# Fitting a nanobody to Helicobacter FliW

An asparagine sits in a loop of the flagellar biosynthesis protein FliW, from an unclassified Helicobacter, with a leucine close by on either side. Its amide can both donate and accept hydrogen bonds, offering a polar foothold beside hydrophobic surface. FliW is the target here, and the binder is a nanobody. All structures and outcomes that follow come from computational prediction, not from an assay.

Target sequence: MIFEIVSPILGFEDIKVLELKKIDDFFVNITTNNGLSWTLVNPFVLRKYSFDIPLYAQILLDMQKDSSIEVYCMVVLQNPLEDSKVNFLAPLIFNMYNKKAIQVVFSSLDYPEFAKFQPLKEFVK

Starting nanobody: QVQLAESGGGLVQPGGSLRLSCSASGGTLAILLMGWYRQAPGKQRELVASITTDPNGVTNYADSVKGRFTISRDNVEKRVYLEMNNLKPEDTAVYYCNARTLGSEYWGQGTQVTVSS

This is the structural model for those sequences.
């Protein structure tokens, strides 16, 4: 499933298109047009997770009342696996209806329960 | 339920080489880490080598095998390989494939590696 990136992704600002491939209820892979692949995790299966989507992001996503939205967070896998990190402050939001995607970056001051490098092990086992 | 199929064990002379292979199939959860553990008679199972399944492929090796063993994976088939070179009698053990998902750990049946003159 191919998505248009409607705002630059932090650290990958030249990426305009993503292919999203679902692996399971927890993980998805994204593949960029320049050959990068990245693992994302569904934050809602890991923890209590909610945020207000900023108005600018709603407009860029062309969100409608019946839009199907999926949200995933970047994962940096480590070895040992227990050292892996999830970035809950910078979710990617996918509009499944019109195939637009955006990254939103939140301040930890506004969401003190979120962090850029939270250990994955805190949310499993 | 993830199922692991191992191959490649056997008998080899000291200084020889073997290549172990493990393929993963089934299951509903993503595999995040694959690797090899070994257990000699009377000893605890110990990590030999492991690799993450993301594009970075972060490896971890036991000190006793560094420089002699190499773990790699095939992105297409969810398969992991262990190239074992310069084998020593102390490498004699049952080698188990291991796979870890977010909340579960899976083991193969094991394959015997025997290094004997």
């Amino acid at each position: 499933m191919i998505f248009e990136i409607v705002s630059p992704i932090l650290g990958f600002e030249d990426i305009k298109v993503l292919e999203l491939k679902k692996i399971d209820d927890f993980f998805v892979n994204i593949t960029t047009n320049n050959g990068l692949s990245w693992t994302l995790v569904n934050p809602f299966v890991l923890r209590k997770y909610s945020f207000d989507i900023p108005l600018y992001a709603q407009i860029l996503l062309d969100m409608q009342k019946d839009s199907s939205i999926e949200v995933y967070c970047m994962v940096v896998l480590q070895n040992p696996l227990e050292d892996s990190k999830v970035n809950f402050l910078a979710p990617l939001i996918f509009n499944m209806y019109n195939k637009k995607a955006i990254q939103v970056v939140f301040s930890s001051l506004d969401y003190p329960e979120f962090a850029k490098f939270q250990p994955l092990k805190e949310f499993v086992k | 339920q993830v199922q692991l199929a191992e191959s490649g064990g056997g008998l080899v002379q000291p200084g020889g080489s073997l290549r172990l292979s493990c393929s993963a199939s089934g299951g509903t959860l993503a595999i995040l880490l694959m690797g090899w553990y070994r257990q000699a008679p009377g000893k605890q199972r110990e990590l030999v080598a492991s690799i993450t399944t993301d594009p970075n492929g972060v490896t971890n090796y036991a000190d006793s095998v560094k420089g002699r063993f190499t773990i790699s994976r095939d992105n297409v088939e969810k398969r992991v390989y262990l190239e074992m070179n310069n084998l020593k009698p102390e490498d004699t053990a049952v080698y188990y494939c291991n796979a870890r998902t977010l909340g579960s750990e899976y083991w193969g049946q094991g394959t015997q590696v025997t290094v004997s003159s």

Residues are numbered sequentially along each chain, not by an antibody scheme. Each design is made from, and compared with, the best so far, called the working design. Mutations are always in the nanobody, whose binding loops are CDR1, CDR2 and CDR3.

## Leu29→Met/Leu33→Pro

With Leu29→Met/Leu33→Pro in CDR1, the nanobody is far less likely to bind, by the model. Originally its Leu29 rests against target Phe26 and its Leu33 against target Leu81; the variant cannot be placed reliably. Methionine is still hydrophobic, whereas proline restricts the backbone and removes an amide hydrogen. Proline is therefore the likelier culprit, although the pair does not prove it.

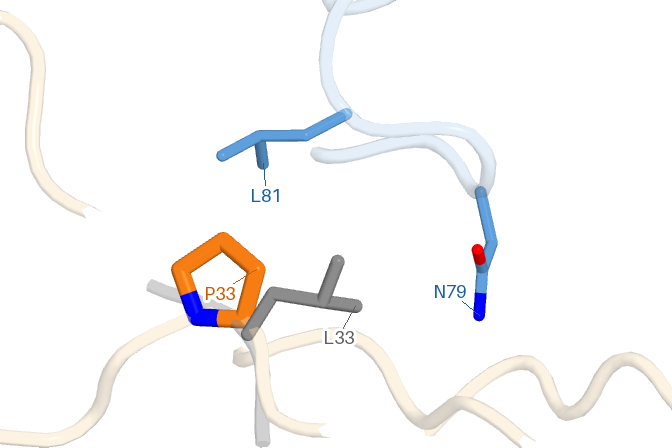
Leu33→Pro overlaid on the earlier pose near target Asn79 and Leu81, with the old side chain gray, the new one orange and target residues blue. The close-ups each come from a single predicted structure, whose polar contacts are dashed; the description keeps to bonds found in a majority of the models.

## Thr28→Asn/Thr52→Gly

The calculation strongly disfavors Thr28→Asn/Thr52→Gly. Thr28 in CDR1 only grazes target Asp24, while Thr52 in CDR2 lies against target Leu77. No dependable complex emerges after the change. Glycine removes a packing side chain and may loosen CDR2, but its effect cannot be separated from that of the asparagine.

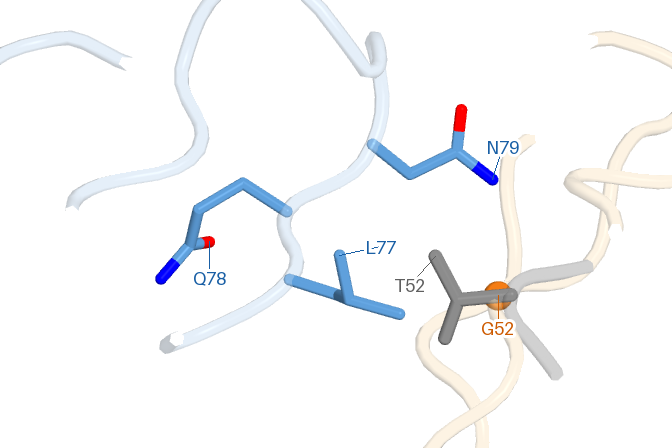
Thr52→Gly overlaid on the earlier pose, with target Leu77, Gln78 and Asn79.

## Leu33→Gln/Thr59→Glu

Leu33→Gln/Thr59→Glu is expected to give a weaker binder. Glutamine still meets target Leu81, but the CDR2 glutamate loses threonine's faint touch on target Asn79. Elsewhere, binder Leu29 leaves target Phe26 and backbone hydrogen bonds to target Asp24 and Asn79 disappear, although binder Pro55 gains target Phe12. A substitution can thus keep its own contact while the surrounding interface frays.

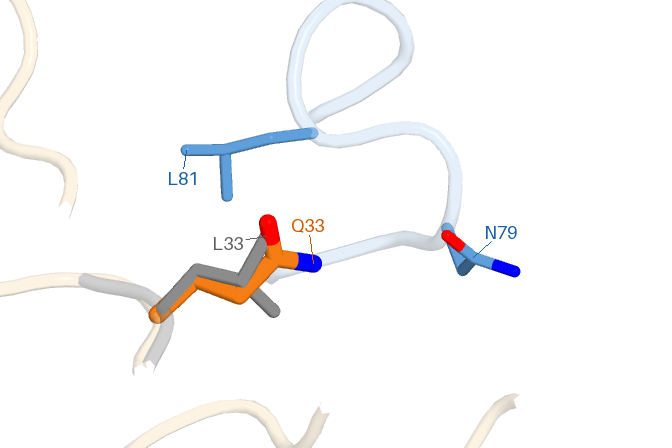
Leu33→Gln near target Asn79 and Leu81, with the old binder overlaid on the new pose.

## Leu33→Tyr/Asp54→Lys

The modelled interface deteriorates sharply with Leu33→Tyr/Asp54→Lys. The original leucine touches target Leu81 and the CDR2 aspartate touches target Leu77, but the variant has no trustworthy placement. A bulky ring may crowd the first contact, or a longer, oppositely charged side chain may disturb the second.

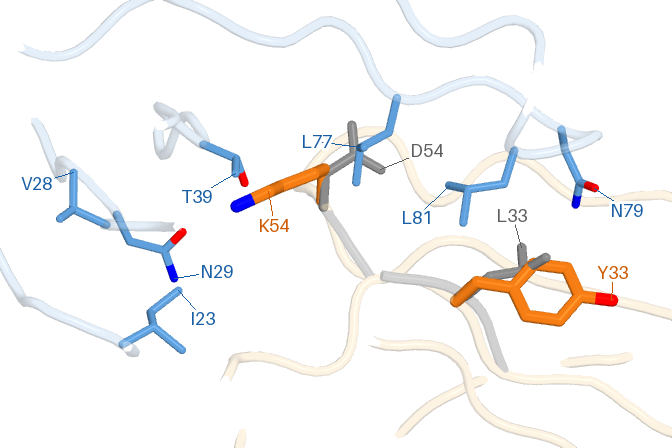
Leu33→Tyr/Asp54→Lys overlaid on the earlier pose, with target residues including Thr39, Leu77, Asn79 and Leu81.

## Ser50→Asp/Asp54→Trp

The CDR2 pair Ser50→Asp/Asp54→Trp is expected to hurt badly. Binder Ser50 originally hydrogen-bonds to Asn79, the target's loop asparagine, while binder Asp54 lies against target Leu77. The model now finds no convincing arrangement. Burying a charge in place of serine could be costly, as could accommodating a large indole.

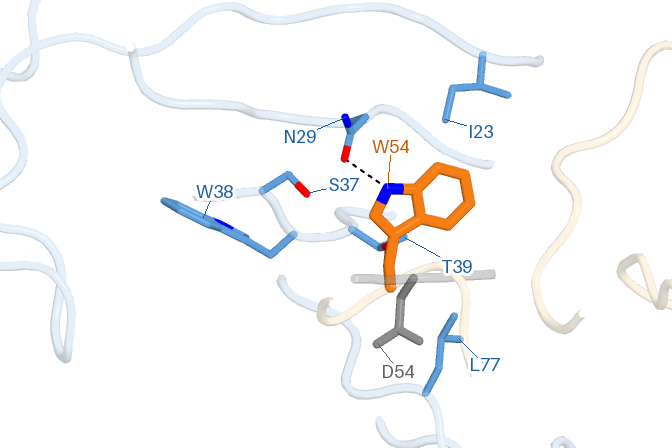
Asp54→Trp with target residues including Ser37, Trp38, Thr39 and Leu77.

## Arg100→Lys/Leu102→Val

Arg100→Lys/Leu102→Val, in CDR3, is disfavored by the calculation. Arginine lies along target Leu81 and forms a salt bridge with target Glu82; lysine hardly reaches the leucine and loses the bridge. Valine keeps target Phe27 and Val124 but gives up target Phe26 and Leu120, and binder Leu29 also parts from that Phe26. Both mutations preserve chemical class while shortening the side chain, which suggests that reach matters here.

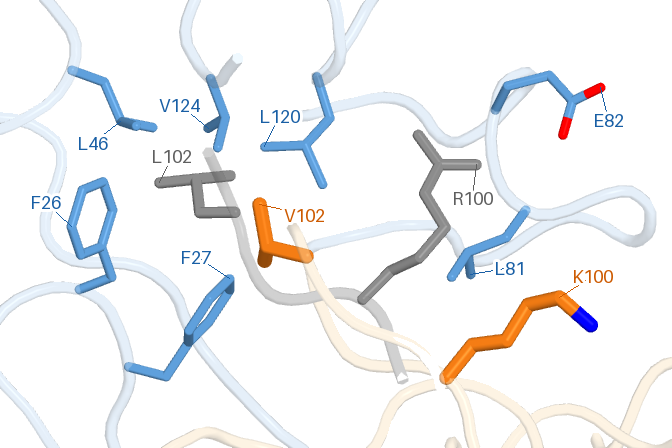
Arg100→Lys/Leu102→Val with target residues including Phe26, Phe27, Leu81, Glu82, Leu120 and Val124.

## Leu29→Asp

Leu29→Asp alone makes binding much less likely, by the model. Leucine's contact with target Phe26 gives way to a complex too uncertain to interpret. A plausible reason is that a short carboxylate, which prefers water, cannot replace a hydrocarbon against an aromatic ring. Nearby target Asp24 may also repel it.

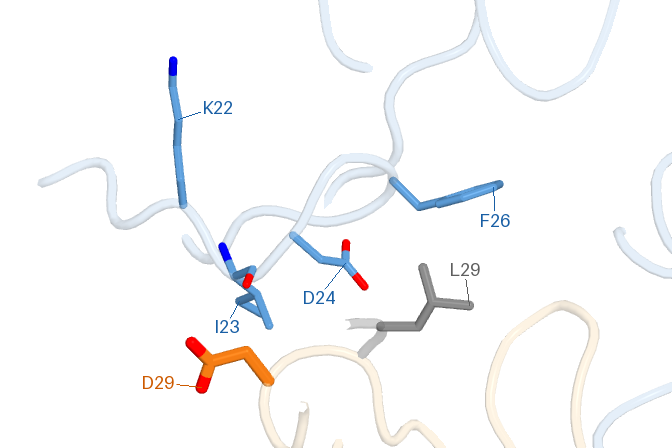
Leu29→Asp overlaid on the earlier pose, with target Lys22, Ile23, Asp24 and Phe26.

## Leu32→Ile/Pro55→Ile

A far weaker binder is expected from Leu32→Ile/Pro55→Ile. Leu32 in CDR1 spans target Phe27 and Leu81, and Pro55 in CDR2 sits against target Ser37; the variant finds no secure position. Isoleucine branches closer to the backbone than leucine and lacks proline's constraining ring, so either mutation might reshape a loop despite remaining hydrophobic.

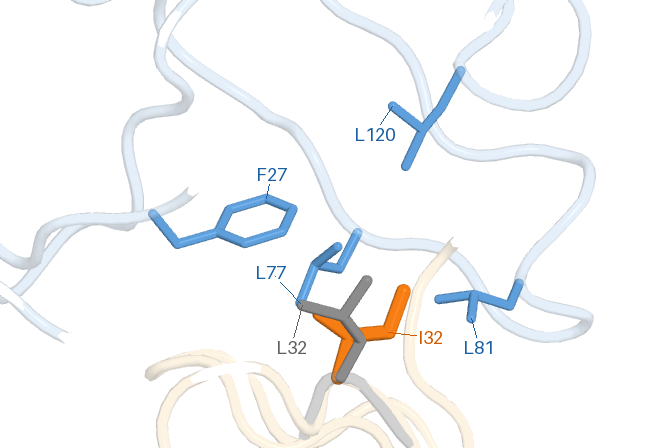
Leu32→Ile overlaid on the earlier pose, with target Phe27, Leu77, Leu81 and Leu120.

## Ile51→Phe/Thr52→Asp

Ile51→Phe/Thr52→Asp is heavily disfavored by the calculation. In the starting CDR2, isoleucine only brushes target Asn79 while threonine meets target Leu77. The variant's contacts cannot be assigned with confidence. Charge beside the target leucine or extra bulk within the nanobody could be responsible. The starting sequence remains the working design.

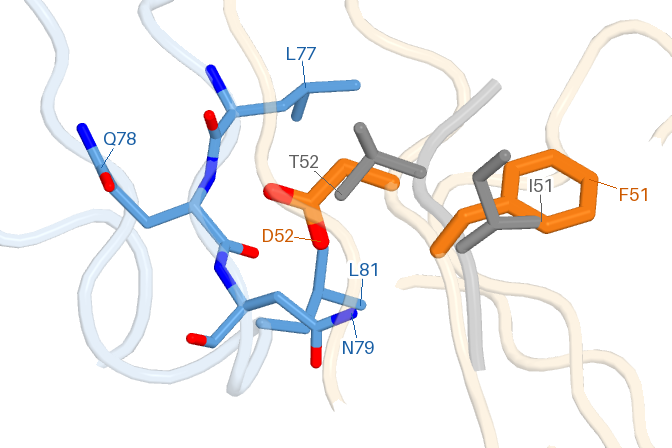
Ile51→Phe/Thr52→Asp overlaid on the earlier pose, with target Leu77, Gln78, Asn79 and Leu81.

## Ser50→Gly

With Ser50→Gly, the modelled interface deteriorates severely. Serine makes hydrogen bonds to target Asn79, including one involving backbone, and without it no reliable complex is predicted. Glycine adds neither bulk nor charge, so loss of the hydroxyl or added flexibility is the probable cause. The earlier aspartate design is also consistent with a need for a small, neutral hydrogen-bonding group.

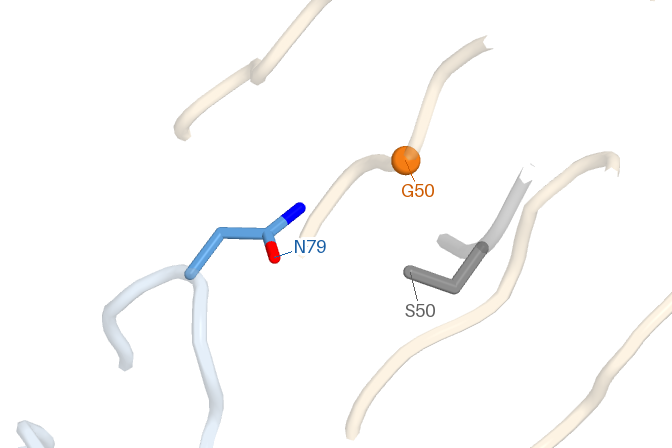
Ser50→Gly beside target Asn79.

## Thr101→Tyr

Thr101→Tyr in CDR3 makes the nanobody more likely to bind, by the model, and enters the working design. Threonine scarcely touches target Leu81, whereas tyrosine hydrogen-bonds to target Asp24.

The nanobody also shifts. Its Leu29 trades target Phe26 for target Lys21 and Asn29, and its Leu32 gains target Thr39. Binder Ala30 loses target Phe27 and its backbone hydrogen bond to target Asp24. The gain could come from the new bond or from this wider repacking.

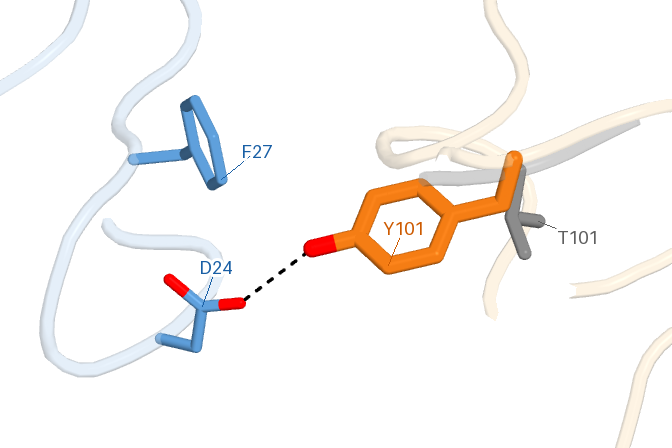
Thr101→Tyr near target Asp24 and Phe27, with the old binder overlaid on the new pose.

## Tyr101→Asn

Tyr101→Asn leaves predicted binding essentially unchanged. Asparagine loses the hydrogen bond to target Asp24 and only skims target Leu81, while binder Arg100 settles against that leucine. The tyrosine's bond therefore appears dispensable, or the arginine contact compensates for it. A conspicuous new interaction need not be the cause of an improvement. The working design keeps tyrosine.

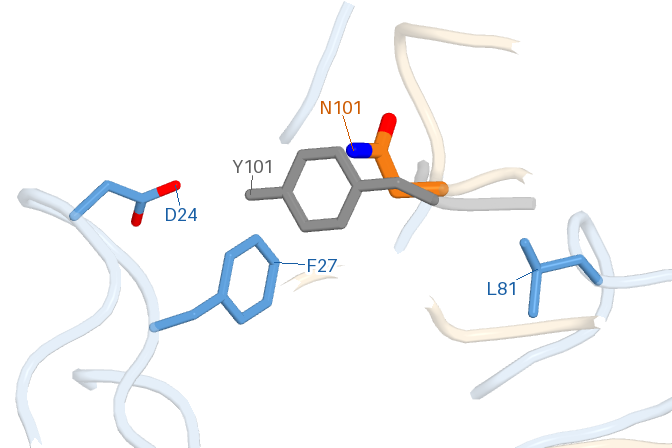
Tyr101→Asn with target Asp24, Phe27 and Leu81.

## Leu32→Trp/Pro55→Ser

Leu32→Trp/Pro55→Ser is expected to hurt. Tryptophan retains leucine's contacts with target Thr39, Leu77 and Leu81, adds target Phe27 and Leu120, and hydrogen-bonds to the threonine. However, proline in the working design nestles against target Phe12, Leu36, Ser37 and Trp38, and serine keeps only glancing contact with that patch. This loss may outweigh the added packing, or the indole may itself fit with strain.

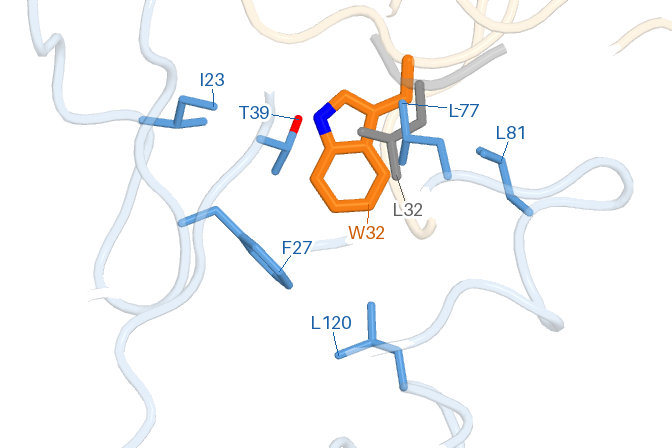
Leu32→Trp with target Ile23, Phe27, Thr39, Leu77, Leu81 and Leu120.

## Leu29→Glu/Pro55→Ala

The calculation disfavors Leu29→Glu/Pro55→Ala by a wide margin. Glutamate exchanges leucine's packing against target Lys21, Ile23 and Asn29 for a salt bridge to the lysine. Alanine keeps target Leu36 and Trp38 and forms a backbone-to-backbone hydrogen bond with target Ser37, but loses target Phe12. Binder Leu32 also leaves target Thr39. The new polar bonds, which compete with water, apparently fail to repay the lost packing.

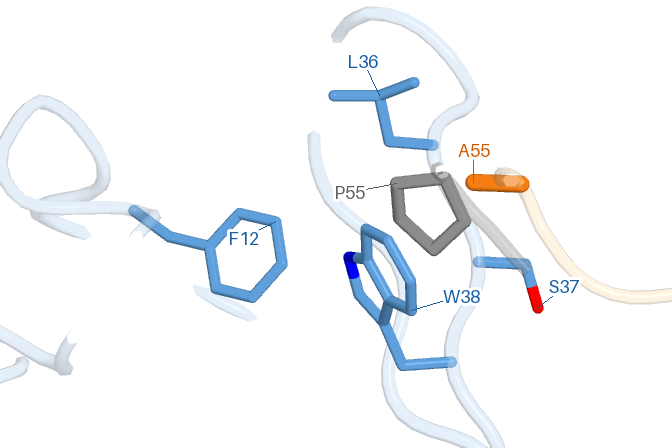
Pro55→Ala with target Phe12, Leu36, Ser37 and Trp38.

## Ala30→Ser/Leu102→Trp

The modelled interface improves with Ala30→Ser/Leu102→Trp, and both mutations join Tyr101 in the working design. In CDR1, serine touches target Ile23 as lightly as alanine does. In CDR3, tryptophan keeps target Phe27 and Leu120, releases target Val124 and reaches target Val75, Leu81 and Ser84. Binder Tyr101 gains target Ile23, while binder Leu29 and Pro55 lose target Asn29 and Ser37, respectively.

The broad indole plausibly fills this largely hydrophobic patch better, in keeping with the poorer valine design. Neither mutation is tested alone, however, so serine may contribute.

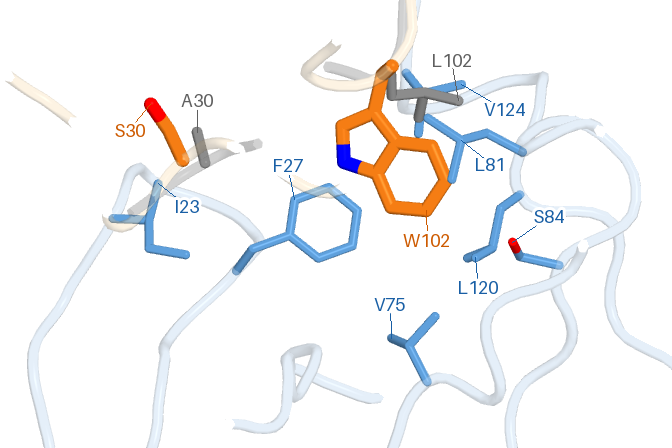
Ala30→Ser/Leu102→Trp with target Ile23, Phe27, Val75, Leu81, Ser84, Leu120 and Val124.

## Ile51→Val/Thr52→Leu

Ile51→Val/Thr52→Leu is expected to yield a much weaker binder and is not retained. Beforehand, isoleucine lies at the edge of target Asn79 and threonine against target Leu77; afterward, the model cannot settle on a placement. Glycine, aspartate and leucine at binder position 52 all accompany large losses, suggesting that threonine's particular size and shape matter, although each comes with another mutation.

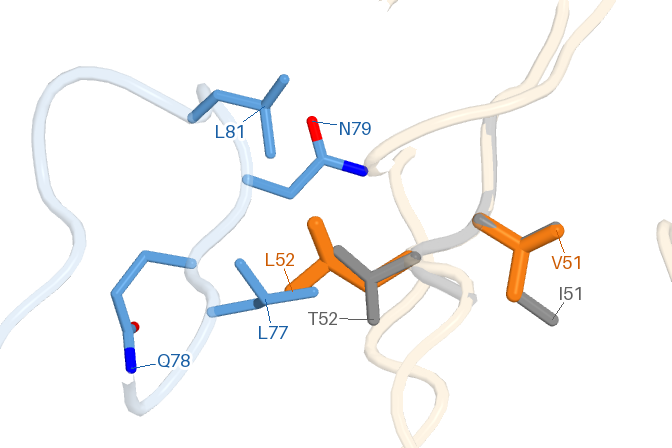
Ile51→Val/Thr52→Leu overlaid on the earlier pose, with target Leu77, Gln78, Asn79 and Leu81.

## Ala30→Ser/Thr101→Tyr/Leu102→Trp together

The best design overall carries Ala30→Ser/Thr101→Tyr/Leu102→Trp. By the model, it is far more likely to bind than the starting nanobody, and its interface is predicted with confidence.

Final sequence: QVQLAESGGGLVQPGGSLRLSCSASGGTLSILLMGWYRQAPGKQRELVASITTDPNGVTNYADSVKGRFTISRDNVEKRVYLEMNNLKPEDTAVYYCNARYWGSEYWGQGTQVTVSS

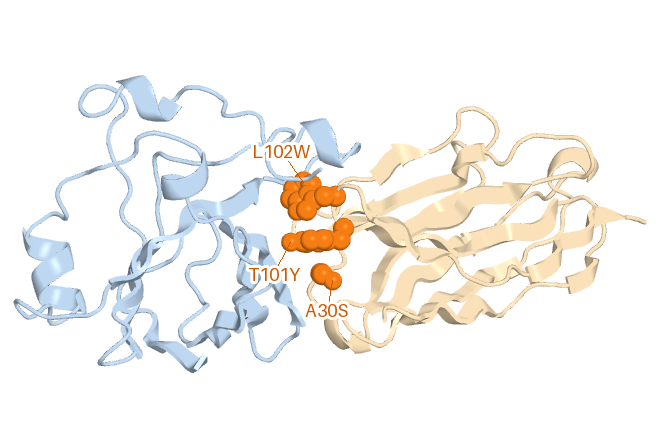
The whole final complex, with FliW pale blue, the nanobody pale orange and the side chains of Ala30→Ser/Thr101→Tyr/Leu102→Trp as orange spheres.

## What FliW wants from a binder

The predictions favor hydrophobic coverage of target Phe27, Leu77, Leu81 and Leu120. The binder supplies this with a large aromatic at 102 and leucines at 32 and 33, supported by Thr52 and Asp54 against target Leu77. On the flanks, the favored design keeps Leu29 against target Lys21 and Pro55 against target Phe12, Leu36 and Trp38.

The favored polar contacts are specific. Binder Ser50 hydrogen-bonds to target Asn79, with binder Val58 and framework Asn60 alongside, and binder Arg100 has the reach to pair with target Glu82. Binder position 101 is more permissive: tyrosine is preferred to threonine, but asparagine does about as well as tyrosine.

The clearest changes to avoid in the binder are aspartate at 29 and glycine at 50, each strongly disfavored on its own. Paired mutations also caution against replacing its Leu32, Leu33, Thr52, Asp54 or Pro55, or shortening its side chains at 100 and 102. Overall, the predictions favor extending the hydrophobic fit from CDR3 while preserving the way CDR2 holds the target's asparagine loop.